# Side-chain replacements in a nanobody against a DUF1934 protein

Our target is the DUF1934 domain-containing protein of Eggerthia catenaformis.

Target sequence: MNKQIHYKAIFQNNQNQNKVEYCRIGNYEYQESLHHLSFDIEETPVHISYNEHQVKLVHGTSELNFKKDIEIANSYQTPYGNIEMISKIRNMKADDHKLHLIYDLYQDNHLITTVYLLVKFEDIHS

Starting nanobody, numbered sequentially like the target: DVQLVESGGGLVQPGGSLRLSCAASESFYVLDYFAWYRQGPGEQRELVAVILNERKTIYADSVKGRFTISRDNAKNMVYLLMSNLRPEDTAVYYCNRNDRGPWGQGTQVTVSS

A model of the two together, with the target as the first chain:
Amino acid sequence: MNKQIHYKAIFQNNQNQNKVEYCRIGNYEYQESLHHLSFDIEETPVHISYNEHQVKLVHGTSELNFKKDIEIANSYQTPYGNIEMISKIRNMKADDHKLHLIYDLYQDNHLITTVYLLVKFEDIHS
Amino acid sequence: DVQLVESGGGLVQPGGSLRLSCAASESFYVLDYFAWYRQGPGEQRELVAVILNERKTIYADSVKGRFTISRDNAKNMVYLLMSNLRPEDTAVYYCNRNDRGPWGQGTQVTVSS
């Protein structure tokens, strides 16, 4: 089912911030008790799967997994080797219209970034 | 697409140093990885250095100990610090994001007396 998807992310590193914002037409499905969003940012496919307890973020070939109240180890393969990161949810609100996720990424016990992610989606009206 | 612009090349004497920069028009994703490649006259493009994250780097044997790749995600910049330069380092240097095109115009490095 096609939806209008609004994607906003704020990446915070020390005292600096990077912000991105996109509005795209994408696909939405509810399957296996998960909300699934699919859209492109530039030429990169993005897939987001979530419910009240977990989130999977796929951006091109990278994948990050999050689970409420637990740290998740992520291993991301590249042609040059693997990238290892620990993901941790700070806060999450999720329903059938939005995902609001605040998360931390760690490498070797160092906080690399905190990300404030908001994804909203709505019906397309003729 | 994200456009990458290389800069910082120039003419330098053997034993000299240069710092190449790679700037993006859009913010880097935290899982983005970057590489520097180079292409000498009549040669194929070859890998020079990779940065998978701030702490994991890979270098071609020919540049180990002389070149350092780094990144600044807040400034959307990737760098290649080249030290103890040799005539065989003469090439056009290109940066690349996530092992995908398109390639930029590159920046020329010429090591000559």

Every structure and binding outcome here is a prediction, and nothing has been measured.

## Y29D and L31A

Y29D with L31A likely makes a looser binder than our starting design. The binder's Tyr29, in CDR1, rests against target Phe11 and His59, while its Leu31 meets target Leu64, Tyr76 and Met85. Both replacements remove nonpolar surface, a plausible cost, though the variant has no reliable pose to inspect. We carry forward only predicted improvements, so the start remains the running best.

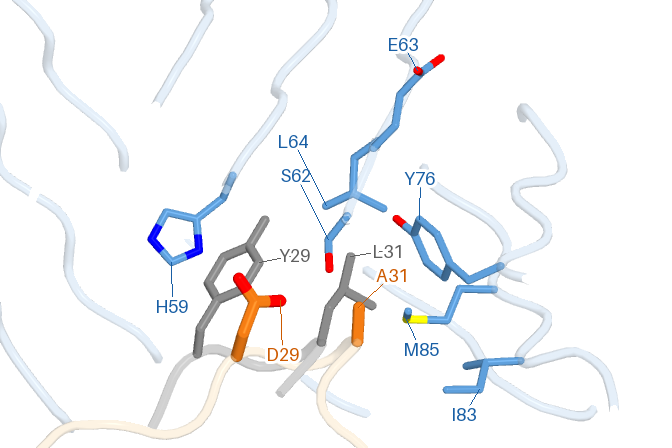
L31A and Y29D near target His59, Leu64 and Met85, with old side chains gray, new ones orange and target residues blue. Only one of the repeated predictions is pictured each time, with dashes for its possible hydrogen bonds; the text goes by what most predictions agree on, which may be fewer bonds.

## L31S and D99T

With L31S and D99T, the binder's predicted hold loosens. Serine is small and polar for the greasy patch that binder Leu31 covers. In CDR3, threonine replaces an aspartate that hydrogen-bonds to target Tyr80. The new pose is uncertain, and either change could be responsible.

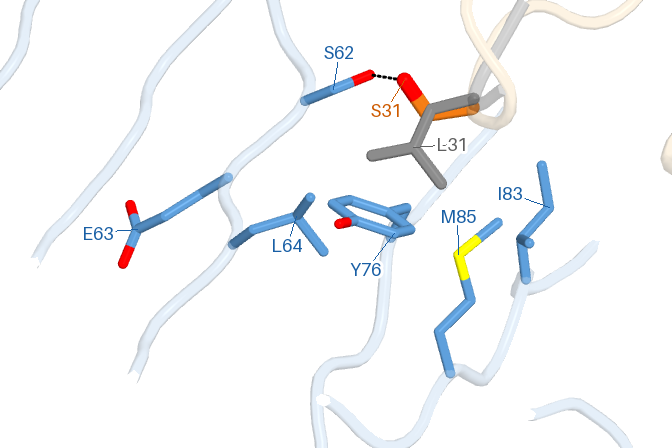
L31S beside target Leu64, Tyr76 and Met85.

## Y29R, I58L and D99E

We would expect the Y29R, I58L and D99E variant to bind about as tightly as the running best. Binder Arg29 gives up target His59 but keeps Phe11, reaches Val20, hydrogen-bonds to Tyr22 and forms a salt bridge with Glu42. The conservative replacements at 58 and 99 preserve their contacts with target Tyr80. New polar bonds must pay for displacing water, which may explain the tie.

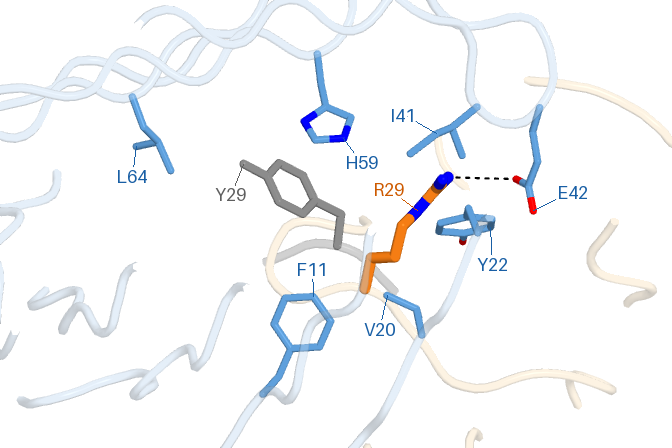
Y29R among target Phe11, Val20, Tyr22 and Glu42.

## V30Y, L52A and D99I

The predicted effect of V30Y, L52A and D99I on binding is strongly unfavorable. The binder's Leu52, in CDR2, lies against target Thr78, Tyr80 and Ile83, and alanine would leave a gap. Tyrosine adds bulk where binder Val30 meets target Thr113, and isoleucine at 99 cannot keep the side-chain hydrogen bond. Without a dependable pose, these remain suspicions.

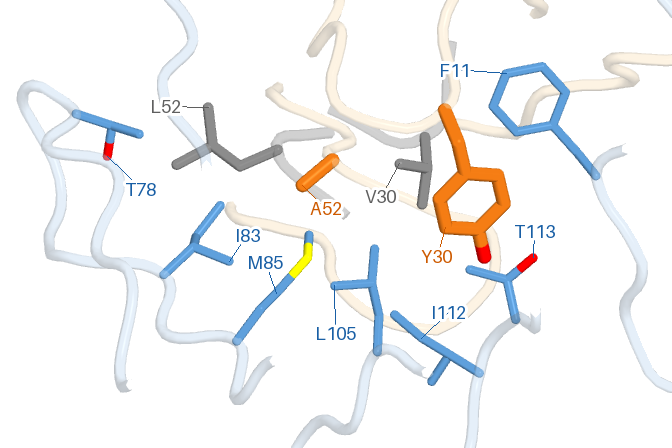
V30Y and L52A near target Thr78, Ile83 and Thr113.

## Y33R and L52R

Y33R with L52R likely makes a much looser binder than the running best. The binder's Tyr33, in CDR1, lies along target Thr78, Pro79 and Tyr80, a stretch its Leu52 also touches. No convincing complex emerges, perhaps because arginines bring charge to a largely nonpolar contact.

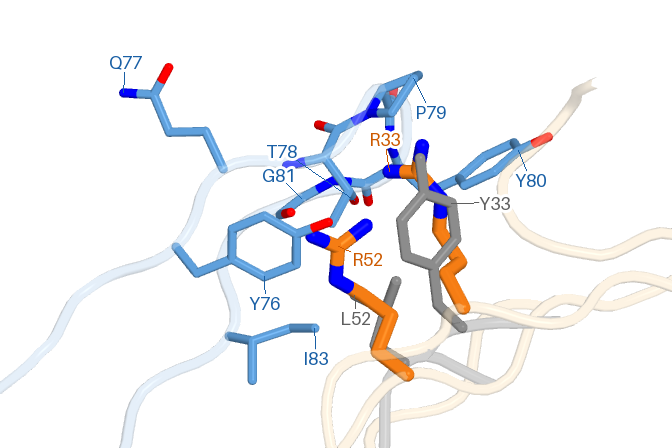
L52R and Y33R, laid onto the earlier design's pose, near target Thr78, Pro79 and Tyr80.

## V50F, L52N and I58Y

With V50F, L52N and I58Y, the modelled hold loosens sharply. All three original CDR2 side chains press on target Tyr80. The added rings may crowd it, and asparagine makes its surroundings more polar, but the pose is too uncertain to tell.

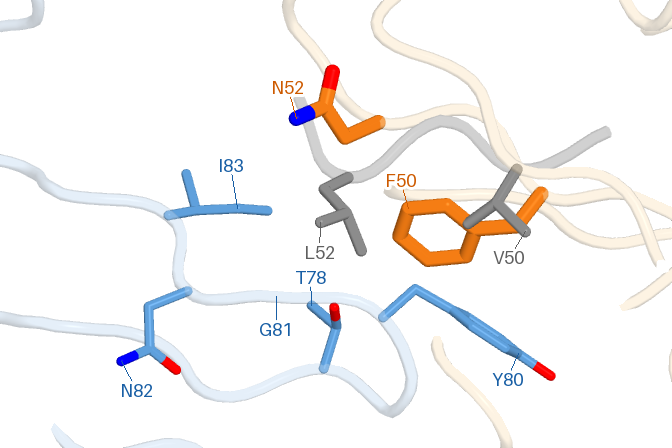
L52N and V50F around target Tyr80 and Ile83.

## A35D and E54D

We would expect the A35D and E54D variant to bind more weakly. Binder Ala35 only grazes target Tyr80, as binder Glu54 does target Asn13. Such light contacts explain little, and the variant cannot be placed reliably. Burying a charge beside the ring is one possibility.

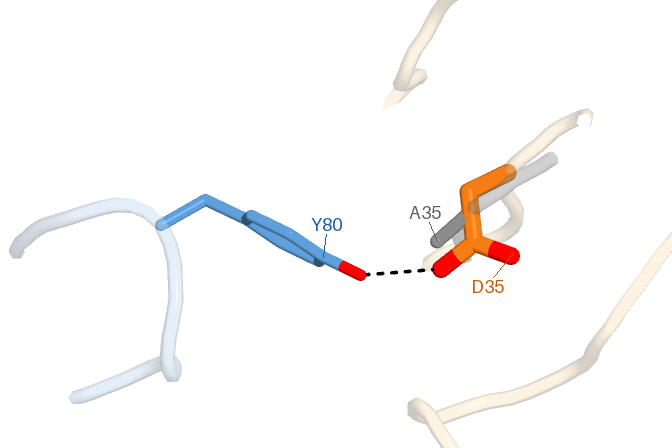
A35D next to target Tyr80.

## L52Y, E54N and I58L

For L52Y, E54N and I58L, the computed effect on binding is very unfavorable. There is no trustworthy pose, but I58L appeared in our earlier tie, so suspicion falls elsewhere. Tyrosine may be too large for binder Leu52's place against target Tyr80 and Ile83, although the charge lost at 54 could also matter.

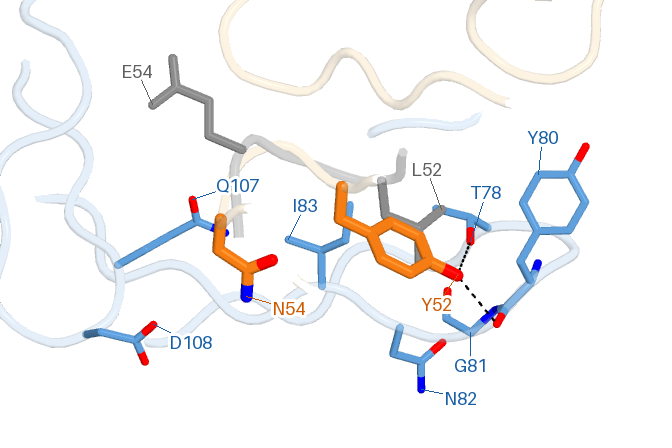
L52Y and E54N near target Tyr80, Ile83 and Gln107.

## L31H and V50T

L31H with V50T likely gives a looser binder. Both put polar atoms into nonpolar contacts, histidine by target Leu64 and Met85, threonine by target Tyr80. That mismatch is an inference, since the new pose is unresolved.

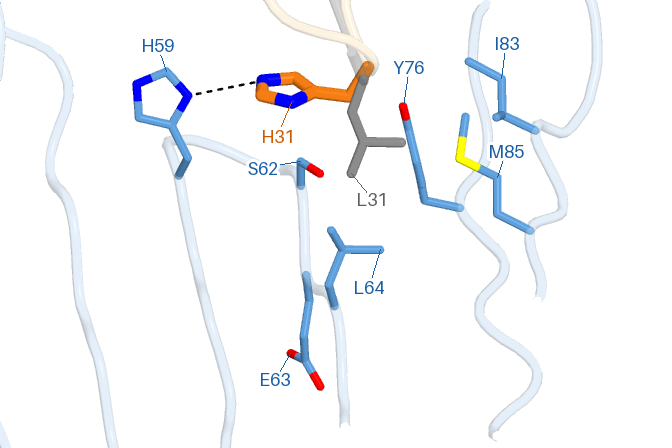
L31H facing target Leu64, Tyr76 and Met85.

## E26N and G101E

With E26N and G101E, the predicted hold tightens greatly. The binder's Glu26, in CDR1, sits near the like charge of target Glu42, whereas neutral asparagine touches that residue and hydrogen-bonds to it. Binder position 101, in CDR3, makes no lasting target contact before or after, and binder Asp99 lets go of target Tyr80. Relieved repulsion is tempting as an explanation, but the replacements arrive together. This pair gives us a new running best.

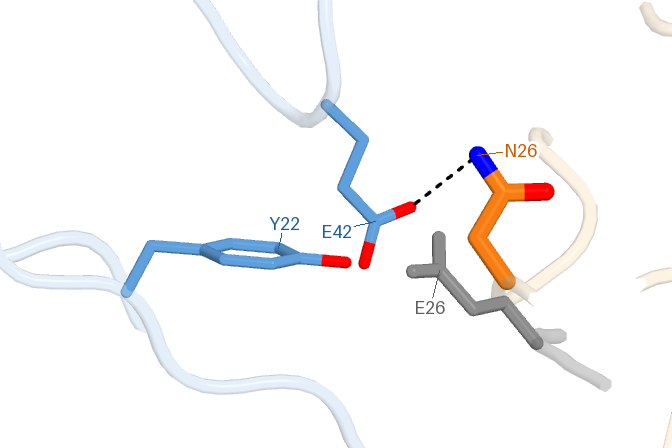
E26N beside target Glu42 and Tyr22.

## N53A and R55Y

We would expect the N53A and R55Y variant to bind more tightly than the running best. In CDR2, binder Ala53 trades a hydrogen bond with target Gln107 for nonpolar contact with Ile83. Binder Tyr55 leaves the arginine's partners, target His110 and Ile112, to lie against Met85 and Gln107, hydrogen-bonding to Gln107 and the Glu84 backbone. Either could help, and both are carried forward.

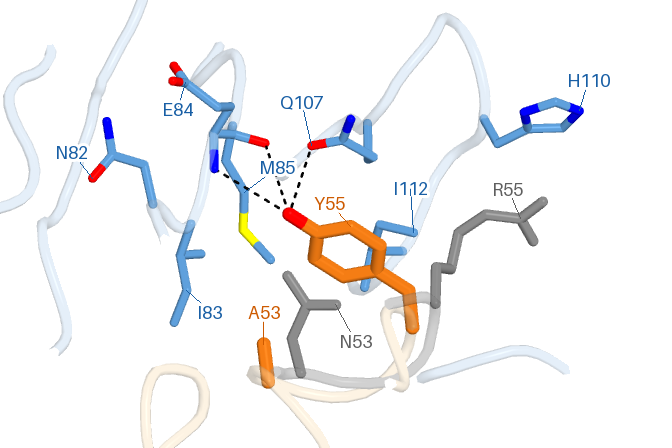
R55Y and N53A near target Ile83, Glu84, Met85 and Gln107.

## S27L and Y33V

The modelled effect of S27L and Y33V on binding is strongly unfavorable. Binder Leu27 reaches target Asn18, where serine had made only glancing contacts nearby. Binder Val33 keeps target Thr78 and Tyr80 but loses Tyr76 and Pro79, suggesting it cannot cover what the ring did. Binder Asn26 also loses target Glu42.

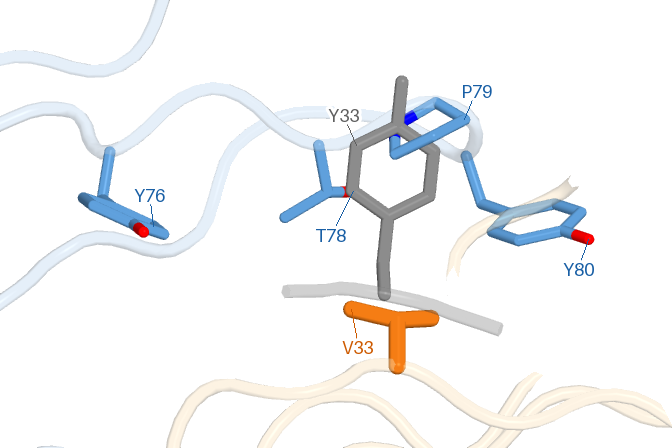
Y33V against target Tyr76, Thr78, Pro79 and Tyr80.

## N26E, F28I and Y55R

N26E, F28I and Y55R likely make a tighter binder than the running best. Notice that two of these undo earlier replacements. Binder Glu26 again faces target Glu42, so removing that repulsion is apparently not essential. Binder Ile28 just brushes target Asn18, as phenylalanine did.

Binder Arg55 leaves target Glu84 and Met85, settles against Gln107, His110 and Ile112, and hydrogen-bonds to His110. The binder's backbone at 52, 54 and 55 now hydrogen-bonds to target Gln107. A better-seated CDR2 may be the reason, though no replacement is isolated. All three enter the running best.

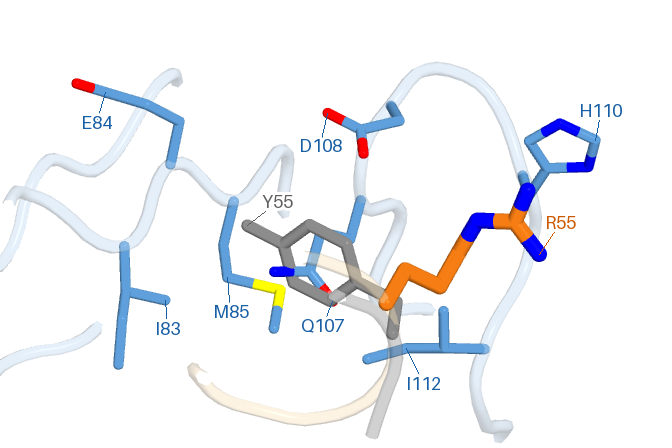
Y55R among target Gln107, His110 and Ile112.

## E26Y, Y29T and L31E

With E26Y, Y29T and L31E, the computed hold loosens greatly. Binder Tyr26 still touches target Glu42, and binder Thr29 swaps target His59 for Phe11. Binder Glu31 keeps target Ser62 and gains a backbone hydrogen bond to Tyr76, but abandons Leu64 and Met85. A charge probably suits that oily patch poorly.

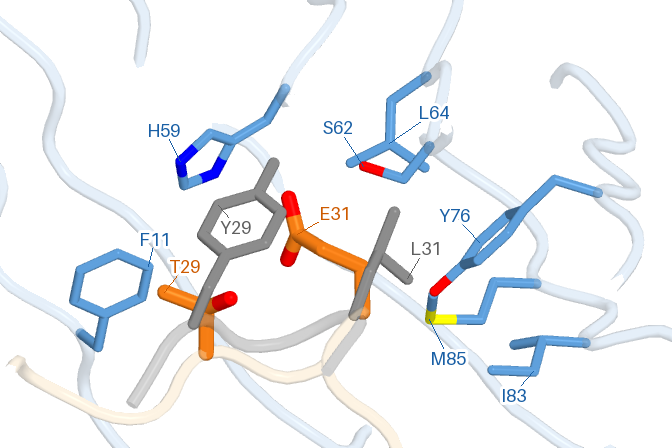
L31E and Y29T near target Phe11, His59, Leu64 and Met85.

## S27K and L52F

We would expect the S27K and L52F variant to bind far more weakly. Binder Lys27 rests on target Val20. Binder Phe52 retains target Thr78, Tyr80 and Ile83, but loses Gly81 and the backbone bond to Gln107. The binder's Tyr33 and Ala53 both come away from target Ile83, suggesting that the larger ring displaces its neighbors.

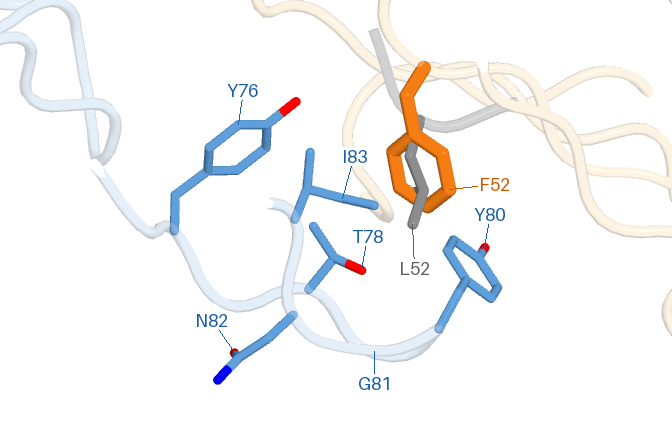
L52F beside target Thr78, Tyr80, Gly81 and Ile83.

## L31M and I58L

The predicted effect of L31M and I58L on binding is essentially neutral. Binder Met31 keeps target Ser62, Leu64 and Met85 and adds Tyr76 and Ile83, while binder Leu58 stays on target Tyr80. Similar nonpolar side chains seem acceptable, but the extra contacts bring no clear gain, and the running best stands.

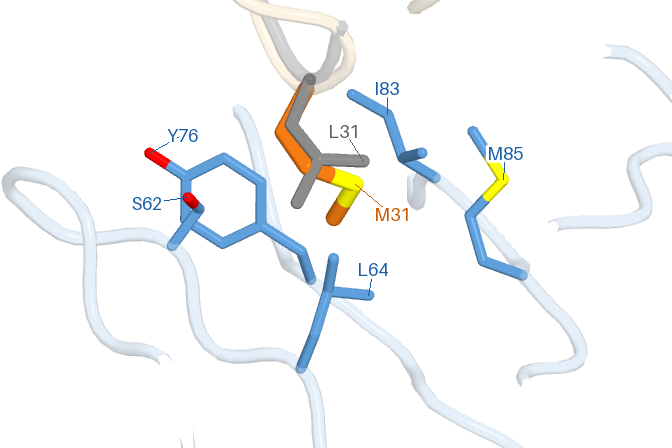
L31M among target Leu64, Tyr76, Ile83 and Met85.

## S27E, Y33M and R55A

S27E, Y33M and R55A likely make a much looser binder. Methionine lacks the flat ring that spans target Tyr76 and Thr78 through Tyr80, alanine lacks arginine's reach to target His110, and glutamate adds negative charge near target Glu42. With no credible pose, we cannot separate these possibilities.

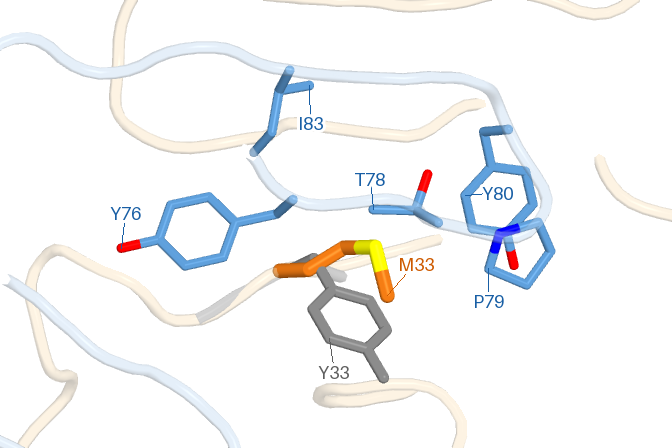
Y33M near target Tyr76, Pro79, Tyr80 and Ile83.

## I28L, V50D and R55K

With I28L, V50D and R55K, the predicted hold loosens sharply. Binder position 28 has little target contact to lose. Aspartate at 50 would put charge against target Tyr80, and lysine keeps arginine's charge but may miss its hydrogen bond to target His110. The pose is again too doubtful to confirm either idea.

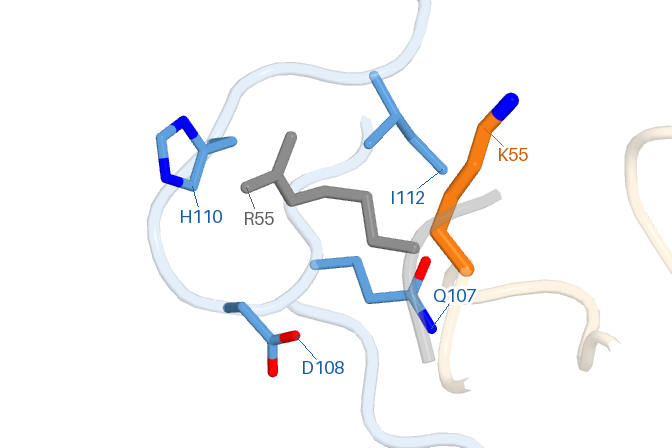
R55K, laid onto the earlier design's pose, near target Gln107, His110 and Ile112.

## S27L and V30A

We would expect the S27L and V30A variant to bind more weakly. Binder Leu27 picks up target Phe11 and Asn18. Binder Val30 had rested on target Phe11 and Leu105, but alanine only skims the surface, and binder Tyr33 loses target Tyr76. The lost nonpolar contact may outweigh the gain.

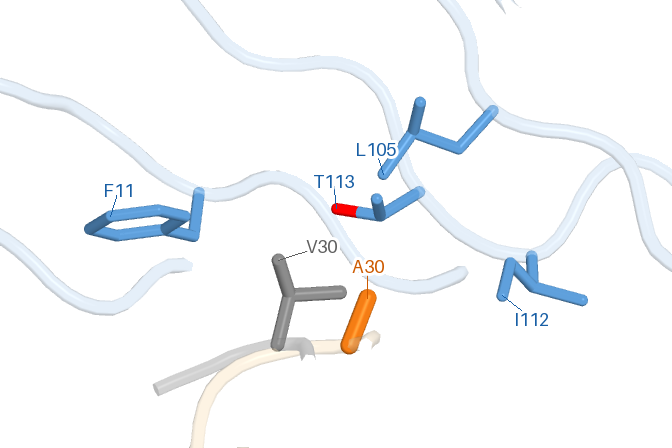
V30A near target Phe11 and Leu105.

## What this target wants from a binder

The overall best comes from the N26E, F28I and Y55R step. It differs from the start by F28I, N53A and G101E, and is predicted to bind far better, with a confidently modelled interface. Its contacts do not explain what Ile28 or Glu101 contributes.

Final sequence: DVQLVESGGGLVQPGGSLRLSCAASESIYVLDYFAWYRQGPGEQRELVAVILAERKTIYADSVKGRFTISRDNAKNMVYLLMSNLRPEDTAVYYCNRNDREPWGQGTQVTVSS

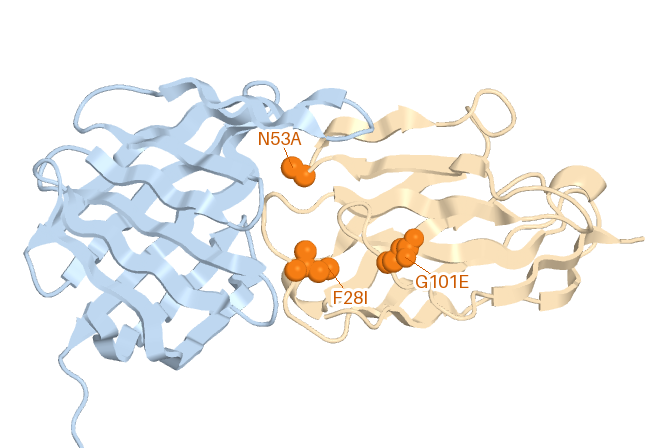
The whole final complex, with the target pale blue, the binder pale orange and side chains that differ from the start as orange spheres.

The predictions favor a close, mostly nonpolar fit around the target's loop residue Tyr80. The binder supplies it with Tyr33, Ala35, Val50, Leu52 and Ile58, plus framework Leu47 and a hydrogen bond from Tyr37. Every variant that changes binder Tyr33, Val50 or Leu52 fares worse, though always with other replacements present.

On the target's strands, the predictions favor leucine or methionine at binder position 31, facing Leu64 and Met85, and valine at 30, facing Phe11 and Leu105. The best design pairs binder Ala53, on target Ile83, with a long hydrogen-bonding side chain at 55, arginine, by target Gln107 and His110. Binder positions 26 and 29 appear more flexible about charge.

Overall, the models argue against adding charge to the nonpolar contacts, shrinking the side chains that fill them, or forcing aromatic rings into binder positions 50 and 52.